Designing a minibinder for a Myxococcaceae tail terminator

The target is the tail terminator from Myxococcaceae, possibly a single domain of it.

Target sequence: MSPPLLDIPQALELRAREVLAPLLGEANLAYSNVVFTPTPGVPWARLDCLPARTSPAGVGVDSHTRRPGVFQVLLFHPIGEGTAASLTVAQALCDAFKRGTRLGRNDTVVSIHSASVGPALRDEPWWATPVSISWLVHSLD

Starting binder sequence: HLNLSKKQRKALVWAAQPIIIELQIFVVEVEEGDDPEIDKKETSDMTKDMIAFLQNLQIELQQ

The two are predicted to dock like this:
Amino acid sequence: MSPPLLDIPQALELRAREVLAPLLGEANLAYSNVVFTPTPGVPWARLDCLPARTSPAGVGVDSHTRRPGVFQVLLFHPIGEGTAASLTVAQALCDAFKRGTRLGRNDTVVSIHSASVGPALRDEPWWATPVSISWLVHSLD
Amino acid sequence: HLNLSKKQRKALVWAAQPIIIELQIFVVEVEEGDDPEIDKKETSDMTKDMIAFLQNLQIELQQ
Repeated sequence: MSPPLLDIPQALELRAREVLAPLLGEANLAYSNVVFTPTPGVPWARLDCLPARTSPAGVGVDSHTRRPGVFQVLLFHPIGEGTAASLTVAQALCDAFKRGTRLGRNDTVVSIHSASVGPALRDEPWWATPVSISWLVHSLD
Repeated sequence: HLNLSKKQRKALVWAAQPIIIELQIFVVEVEEGDDPEIDKKETSDMTKDMIAFLQNLQIELQQ
């Protein structure tokens, strides 16, 4: 039985990779705790799965555990070139992670609660666009 | 300090981001939880207002 703690980030990252690799290139996706150096002038993304506190989902001996969290995608585009390229990628993420999307990985199902785009963050030479994807898992533990 | 340097403004903008994330996580916990002592709508709306406040601060600090 695959552990839910591993299945969750893998399901989210696989879905994000399906969207981001065609748009940004596989080599330009920075995963948590993986060595990555961005190429100057080339758009890239950073992906981080941020689990929250768990809670019981029921009573009695057959209860599930609620595992909520946020999947943060930071989109980095060269500063000074407008917002069309970054918002195009952000929209593609929001479409892939729209409310009600269910992402399966082994025995784990990740349900998407929402996807939102926050204000851009200037980090010269980058224009960083945060995309926050809220998710929920009910697991048998 | 009323007059913040460019470096200080950038540090505050980026420091706000993990706080916004924690508040977004809290919204999910409230809306999907079943704690009977929590008014879900009131708590979620207040938390979303806090998120909006921090995001507006990020915008203002970068002007």

All structures and outcomes described here are computed predictions, and none has been measured in an experiment.

1. What happens when the starting binder takes the swaps p.Trp14Met, p.Ile21Thr, p.Gln24Tyr and p.Gln62Asp? In its first helix, Trp14 lies against target Leu74, Phe76, Leu121, Asp123 and Ala128, Ile21 meets target Leu50, Val70 and Gln72, and Gln24 hydrogen-bonds to target Ser132. Gln62, in its second helix, bonds to the target backbone at Ala120 and Arg122. The candidate is strongly disfavored by the calculation and cannot be placed reliably. Lost nonpolar surface and hydrogen bonds may both contribute.

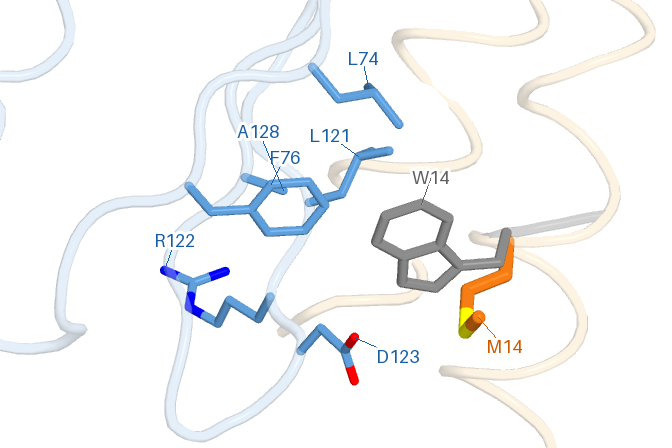
The p.Trp14Met swap, overlaid on the earlier pose, with the old side chain gray, the new one orange and target residues including Leu74, Phe76 and Leu121 blue. Here and below, any dashes link polar atoms that lie close in one sampled model; the text goes by what most predictions agree on, which may be fewer bonds.

2. How does the binder respond to p.Gln55Val and p.Gln62Arg in its second helix? Gln55 rests on target Pro119, beside the backbone that Gln62 holds. This candidate is predicted to bind far worse, and no dependable pose emerges. Losing the glutamine's backbone bonds is a plausible cause, although neither swap is tested alone.

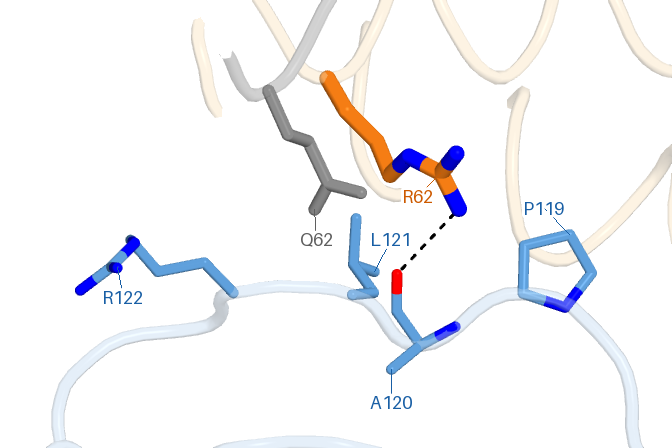
The p.Gln62Arg swap beside target Pro119, Ala120, Leu121 and Arg122.

3. What follows from p.Glu29Arg with p.Gln55Met? Binder Glu29, in the first helix, touches target Pro68 and bonds to the backbone of target Arg53, while binder Gln55 meets target Pro119. The pair is predicted to be neutral, so the starting design remains the parent sequence. Met55 keeps the proline contact, but Arg29 only grazes target Ala52 and Arg53. Binder Trp14 loses target Leu74, and binder Glu32 loses its hydrogen bond to target His113. These particular contacts seem dispensable here.

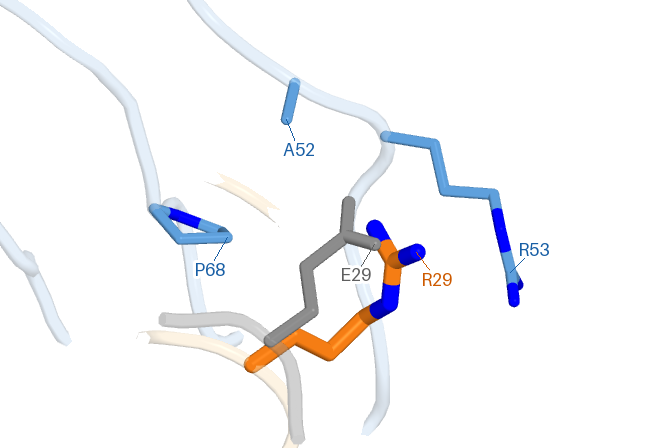
The p.Glu29Arg swap near target Ala52, Arg53 and Pro68.

4. How do p.Gln8Glu and p.Gln55Lys fare? Binder Gln8, in the first helix, has no lasting target contact, and binder Gln55 lies on target Pro119. The candidate is favored by the calculation and becomes the parent sequence. Glu8 stays free of the target, and Lys55 still meets the proline. Binder Val28 gains target Leu136, while binder Glu32 loses its hydrogen bond to target His113. The contacts do not clearly explain the gain.

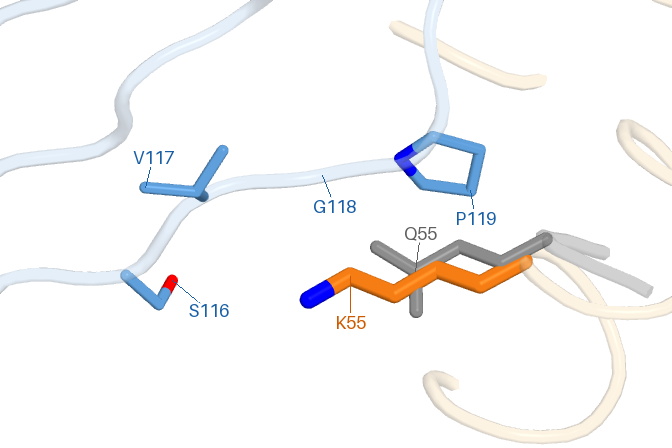
The p.Gln55Lys swap beside target Ser116 through Pro119.

5. What is the effect of p.Glu31Ser with p.Gln58Ile? Binder Glu31, late in the first helix, hydrogen-bonds to target His113, and Gln58, in the second, brushes target Pro119 and Leu121. The swaps are predicted to be strongly deleterious, leaving the binder's placement uncertain. Serine may be too short to reach the histidine, though the isoleucine could also contribute.

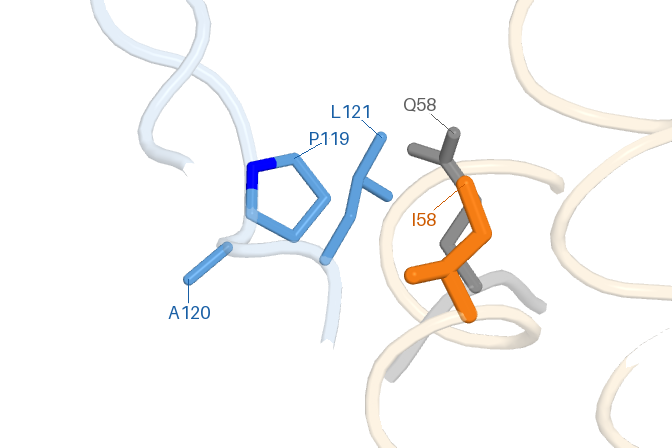
The p.Gln58Ile swap near target Pro119, Ala120 and Leu121.

6. Does exchanging acid lengths through p.Glu32Asp and p.Asp34Glu matter? Binder Glu32 leans on target His113 and Leu136, and Asp34, in the following loop, forms a salt bridge with target Arg66. The calculation finds little difference, and the parent sequence stays. Asp32 takes over the bridge and keeps the leucine contact, Glu34 disengages, and binder Trp14 gains a bond to the backbone of target Arg122. One acid may simply substitute for the other.

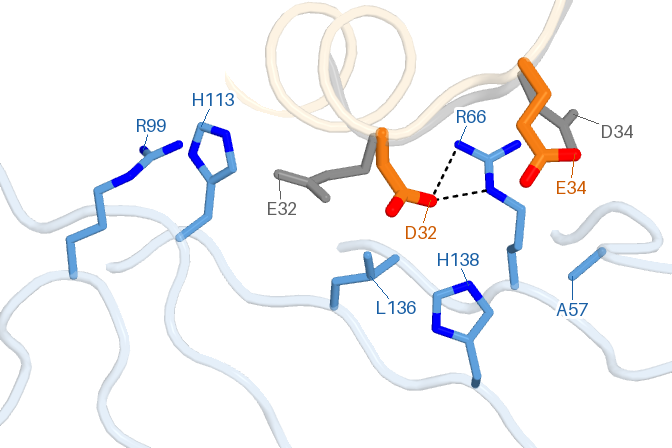
The p.Glu32Asp and p.Asp34Glu swaps with target Arg66, Arg99, His113 and Leu136.

7. What comes of p.Gln17Leu, p.Glu29Asp, p.Glu32Lys and p.Ile59Val? Binder Gln17, midway along the first helix, hydrogen-bonds to target Gln72 and touches target Leu121 and Pro130. The binder's Glu29 meets target Pro68, its Glu32 target His113 and Leu136, and its Ile59 target Pro119. Predicted binding is far worse. Leu17 keeps the packing but cannot make the hydrogen bond, Asp29 bridges to target Arg66, and Val59 retains the proline. Lys32 keeps target Leu136 and bonds through its backbone to target Arg66. The missing bond and a positive charge near target arginines are both possible costs.

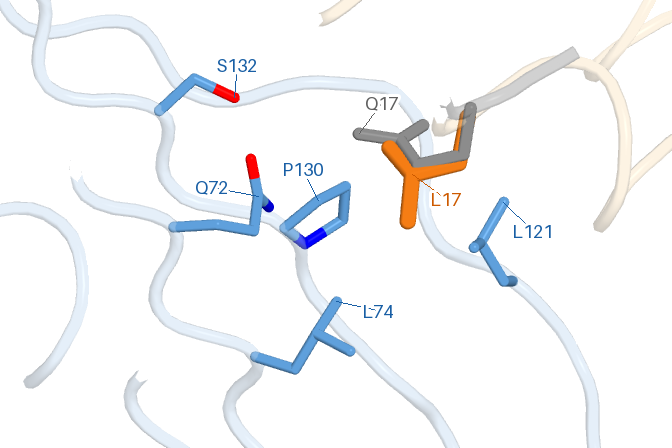
The p.Gln17Leu swap among target Gln72, Leu121 and Pro130.

8. How does a candidate with p.Trp14Arg, p.Gln17Trp, p.Gln24Ser and p.Gln62Val compare? Binder Trp14 covers target Leu121, Asp123 and Ala128, and the three glutamines bond respectively to target Gln72, Ser132 and the backbone of Ala120 and Arg122. The calculation strongly disfavors it and settles on no trustworthy pose. Putting a charge on a largely nonpolar patch while removing the bonding amides probably disrupts too much.

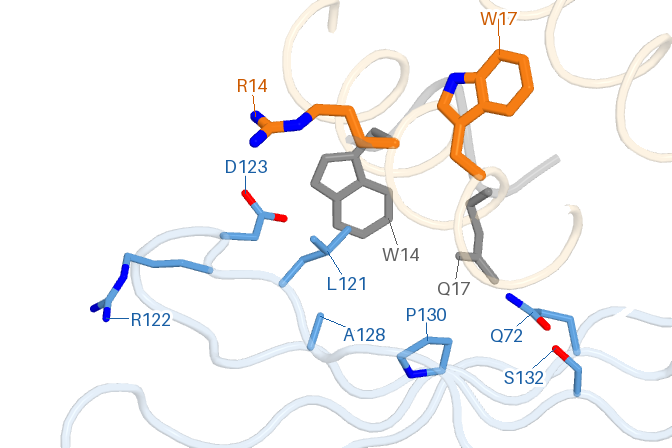
The p.Trp14Arg and p.Gln17Trp swaps with target Gln72, Leu121, Asp123 and Pro130.

9. What do p.Lys10His and p.Ile21Trp do in the first helix? Binder Lys10 forms a salt bridge with target Asp123, and binder Ile21 sits against target Leu50 and Val70. The candidate is predicted to bind worse. His10 offers a hydrogen bond in place of the bridge, while Trp21 lies on target Gln72 and Leu74 and bonds to target Ser132. Binder Gln17 loses its bond to target Gln72, suggesting that the large ring disturbs its neighbors; weaker charge pairing may also count.

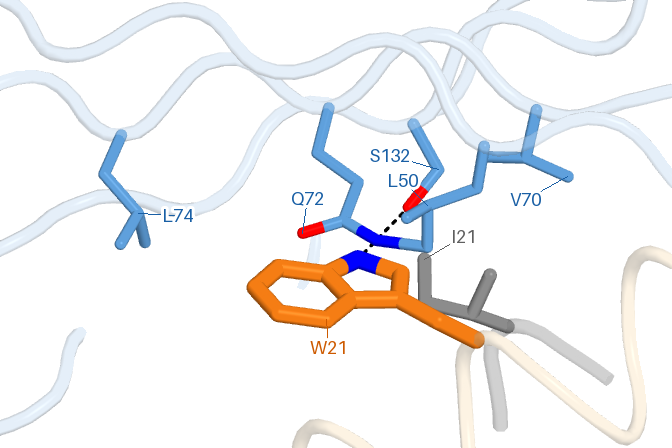
The p.Ile21Trp swap among target Leu50, Val70, Gln72, Leu74 and Ser132.

10. What results from pairing p.Glu29Met with p.Glu32Asp? Binder Glu29 touches target Pro68, and binder Glu32 touches target His113 and Leu136. The pair is predicted to be beneficial, and both swaps enter the parent sequence. Met29 rests on the proline, Asp32 keeps the leucine and bridges to target Arg66, and binder Trp14 bonds to the backbone of target Arg122. Methionine plausibly suits the nonpolar proline ring. However, binder Asp34 is also retained, unlike in candidate 6, so methionine cannot take sole credit.

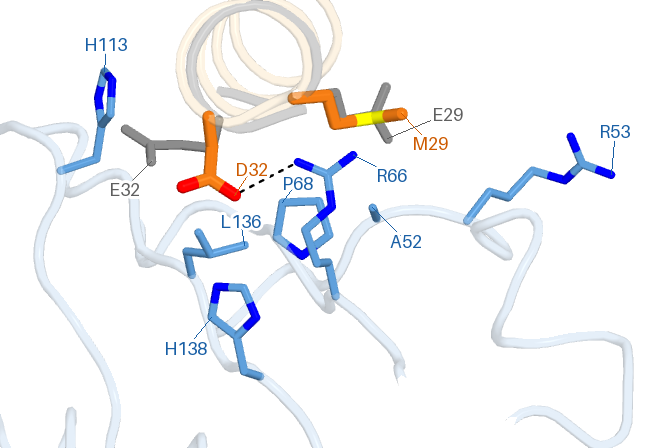
The p.Glu29Met and p.Glu32Asp swaps near target Arg66, Pro68, His113 and Leu136.

11. What if p.Ile25Val and p.Val28Ile redistribute bulk along the first helix? Binder Ile25 fits against target Ala52, Pro68, Gly69 and Val70, and binder Val28 against target Pro68, His113 and Leu136. The result is predicted to be strongly deleterious. Val25 reaches only target Gly69 and Val70, while Ile28 trades target Leu136 for Ser134. Since both side chains remain nonpolar, exact shape appears to matter here.

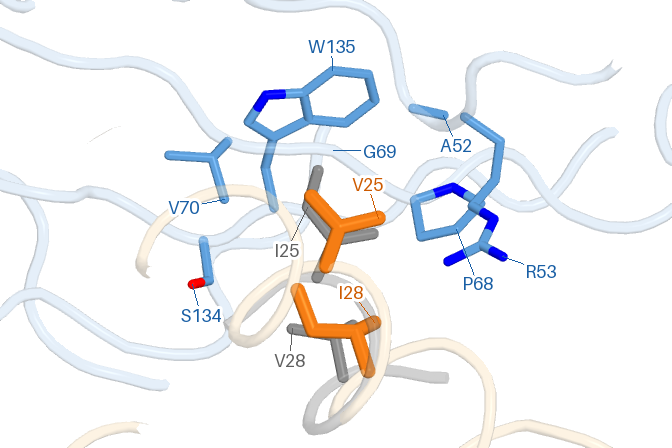
The p.Ile25Val and p.Val28Ile swaps against target Ala52, Pro68, Gly69, Val70 and Ser134.

12. How do p.Ala11Glu, p.Val27Leu, p.Pro36Asp and p.Ile38Ala affect the binder? Its Val27 skims target His113, while helical Ala11 and loop residues Pro36 and Ile38 have no persistent target partner. The set is predicted to be neutral and is not kept. None of the new side chains engages the target, which may explain the tolerance, although binder Ile21 loses contact with target Gln72.

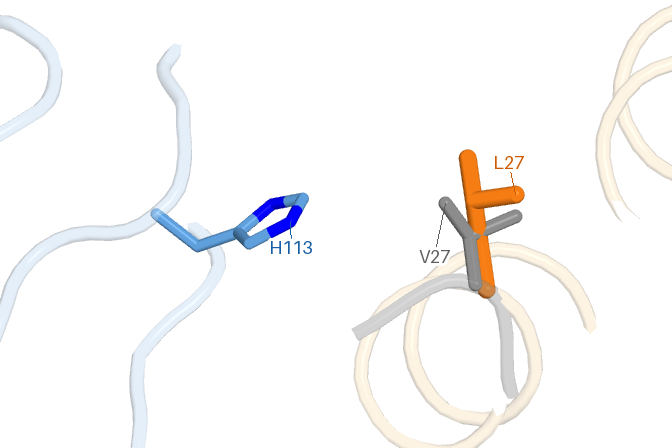
The p.Val27Leu swap near target His113.

13. What happens with p.Leu2Met and p.Ser5Thr in the binder's opening loop? Neither original residue holds on to the target. This candidate is disfavored by the calculation. The replacements make no stable contact either, but binder Trp14 loses its bond to the backbone of target Arg122. An indirect effect on the start of the helix is possible, though the contacts leave the cause unclear.

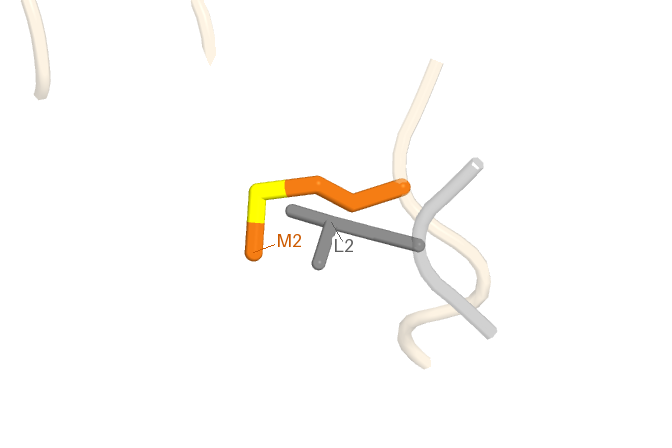
The p.Leu2Met swap, with no target residue close enough to draw.

14. Where do p.Ala11Glu, p.Val13Ile, p.Pro18Asp and p.Asp32Glu lead? In the binder's first helix, Ala11 and Pro18 lack regular target contacts, Val13 touches target Leu121, and Asp32 meets target Leu136 and bridges to target Arg66. The candidate is predicted to bind better and becomes the parent sequence. Ile13 keeps its leucine contact, and Glu11 and Asp18 remain unengaged. Glu32 bridges to target Arg99 and lies against target His113 and Leu136. Binder Glu22 and Asp34 gain bridges to target Arg53 and Arg66 respectively, and binder Trp14 trades its backbone bond for contact with target Leu74. Broader charge pairing may help, as may removing a proline from the helix, but no swap is isolated.

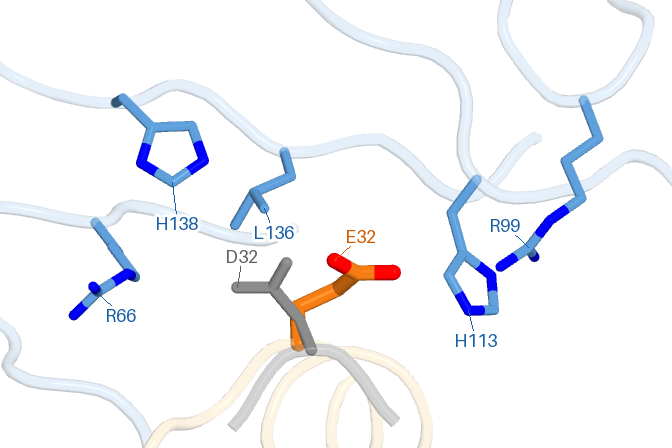
The p.Asp32Glu swap among target Arg66, Arg99, His113 and Leu136.

15. What do p.Glu31Gln and p.Gly33Ala change where helix meets loop? Binder Glu31 bonds to target His113, and binder Gly33 lightly contacts target Gly60 and Val61. The calculation strongly disfavors the pair. Neither replacement maintains a target contact, and the bridge from binder Glu22 to target Arg53 disappears. The histidine may prefer an acidic partner, or the turn may need glycine's flexibility.

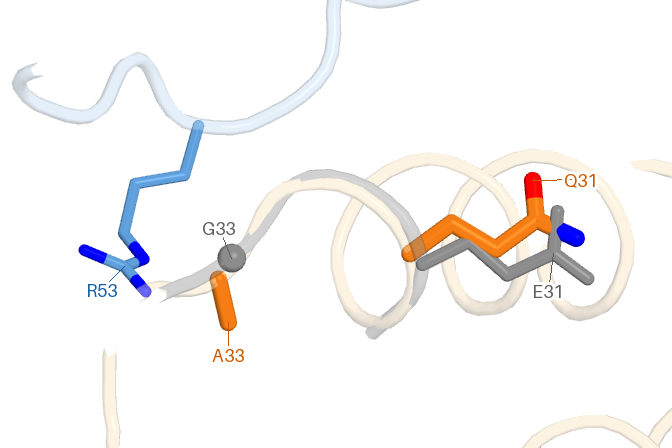
The p.Glu31Gln and p.Gly33Ala swaps with target Arg53, the old binder overlaid on the new pose.

16. How does the combination of p.Lys6Leu, p.Val28Ala, p.Glu32Tyr and p.Gln58Phe perform? Binder Lys6 and Glu32 bridge to target Glu124 and Arg99 respectively. Binder Val28 meets target Pro68, His113 and Leu136, and binder Gln58 meets target Leu121. The candidate is predicted to bind much worse. Both bridges vanish, and Ala28 hardly reaches the surface. Tyr32 adds a hydrogen bond to target His113 and Phe58 extends to target Pro119, but these gains apparently cannot offset the lost charge pairs and close fit.

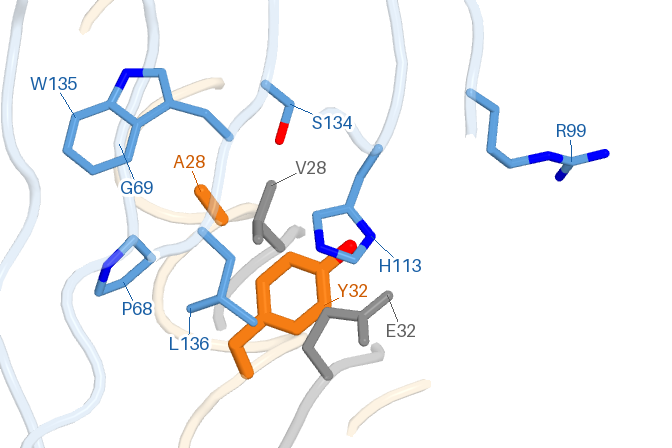
The p.Val28Ala and p.Glu32Tyr swaps with target Pro68, Arg99, His113 and Leu136.

17. What follows from p.Ile25Leu, p.Glu31Asn, p.Gly33Gln and p.Lys55Leu? The binder's Ile25 covers target Ala52, Gly69 and Val70, its Glu31 bonds to target His113, its Gly33 grazes target Gly60 and Val61, and its Lys55 touches target Pro119. Together the swaps are predicted to be highly deleterious. The binder shifts: Leu25 adds target Leu50, Asn31 disengages, Gln33 brushes target Ser55, and Leu55 keeps the proline. Binder Gln17 and Glu22 lose their polar links, so the cost may be spread along the helix.

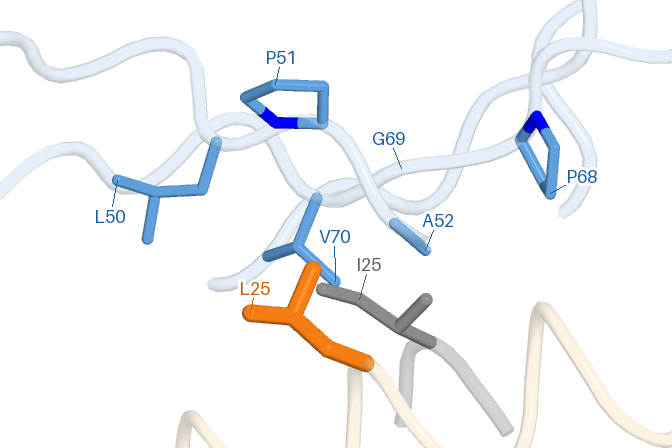
The p.Ile25Leu swap among target Leu50, Ala52, Gly69 and Val70.

18. What is the outcome of p.Glu31Tyr with p.Asp34Gln? Binder Glu31 bonds to target His113, while binder Asp34 bridges to target Arg66 and shares a backbone hydrogen bond with target Gly60. The pair is heavily disfavored by the calculation. Tyr31 finds no stable partner, and Gln34 touches the arginine without pairing charges. Both acids may matter, though their effects cannot be separated.

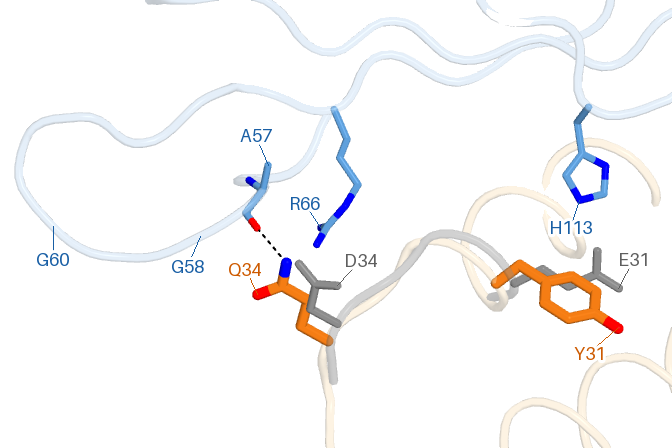
The p.Glu31Tyr and p.Asp34Gln swaps near target Gly60, Arg66 and His113.

19. How does the binder respond to p.Lys10Asn and p.Ile21Met? Its Lys10 bridges to target Asp123, and its Ile21 rests on target Val70 and Gln72. Binding is predicted to be far worse. Asn10 makes only a hydrogen bond to the aspartate, Met21 trades target Val70 for Leu50, and binder Glu22 loses its bridge to target Arg53. As in candidate 9, losing the lysine's charge, the isoleucine's shape or both is the likely cause.

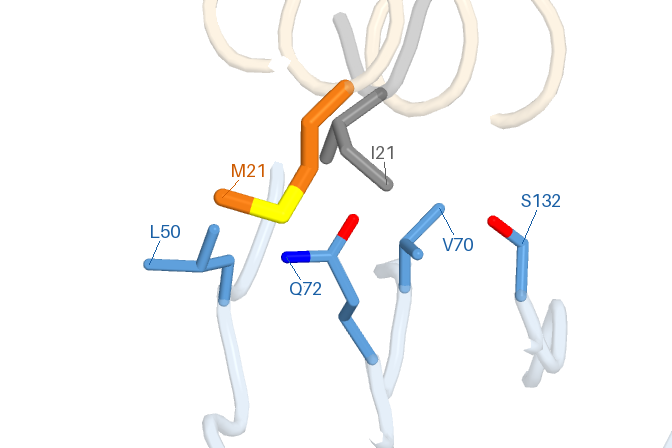
The p.Ile21Met swap among target Leu50, Val70, Gln72 and Ser132.

The best design overall is candidate 14, which is predicted to bind far better than the start and has a confidently modelled interface. It carries p.Gln8Glu, p.Ala11Glu, p.Val13Ile, p.Pro18Asp, p.Glu29Met and p.Gln55Lys, with position 32 back at glutamate.

Final binder sequence: HLNLSKKERKELIWAAQDIIIELQIFVVMVEEGDDPEIDKKETSDMTKDMIAFLKNLQIELQQ

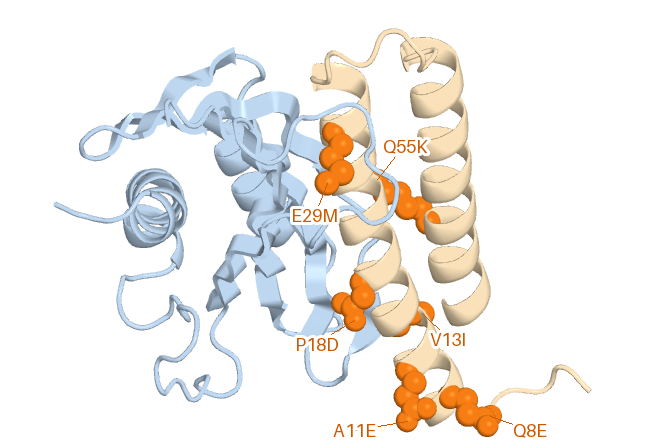
The whole final complex, with the target pale blue, the binder pale orange and side chains that differ from the start as orange spheres.

The predictions favor a first helix that lays closely fitted nonpolar side chains across the target's strands. Binder Trp14 covers target Leu74, Leu121 and Ala128, binder Ile21 and Ile25 flank target Val70, and binder Val28 and Met29 meet target Pro68. Glutamines at binder positions 17, 24 and 62 supply hydrogen bonds to target Gln72, Ser132 and the backbone around Arg122.

They also favor matched charges: binder lysines 6 and 10 facing target Glu124 and Asp123, and binder acids 22, 32 and 34 facing target Arg53, Arg99 and Arg66. Binder Glu31 pairs with target His113, and every candidate replacing it is strongly disfavored. Binder positions 11, 27, 29 and 55 accept some variation.

The calculations argue against resizing binder residues 21, 25 and 28, replacing Trp14 or the bonding glutamines, removing the paired charges, or enlarging Gly33. Because every candidate combines swaps, these preferences are inferred from recurring patterns and are not established for any single residue.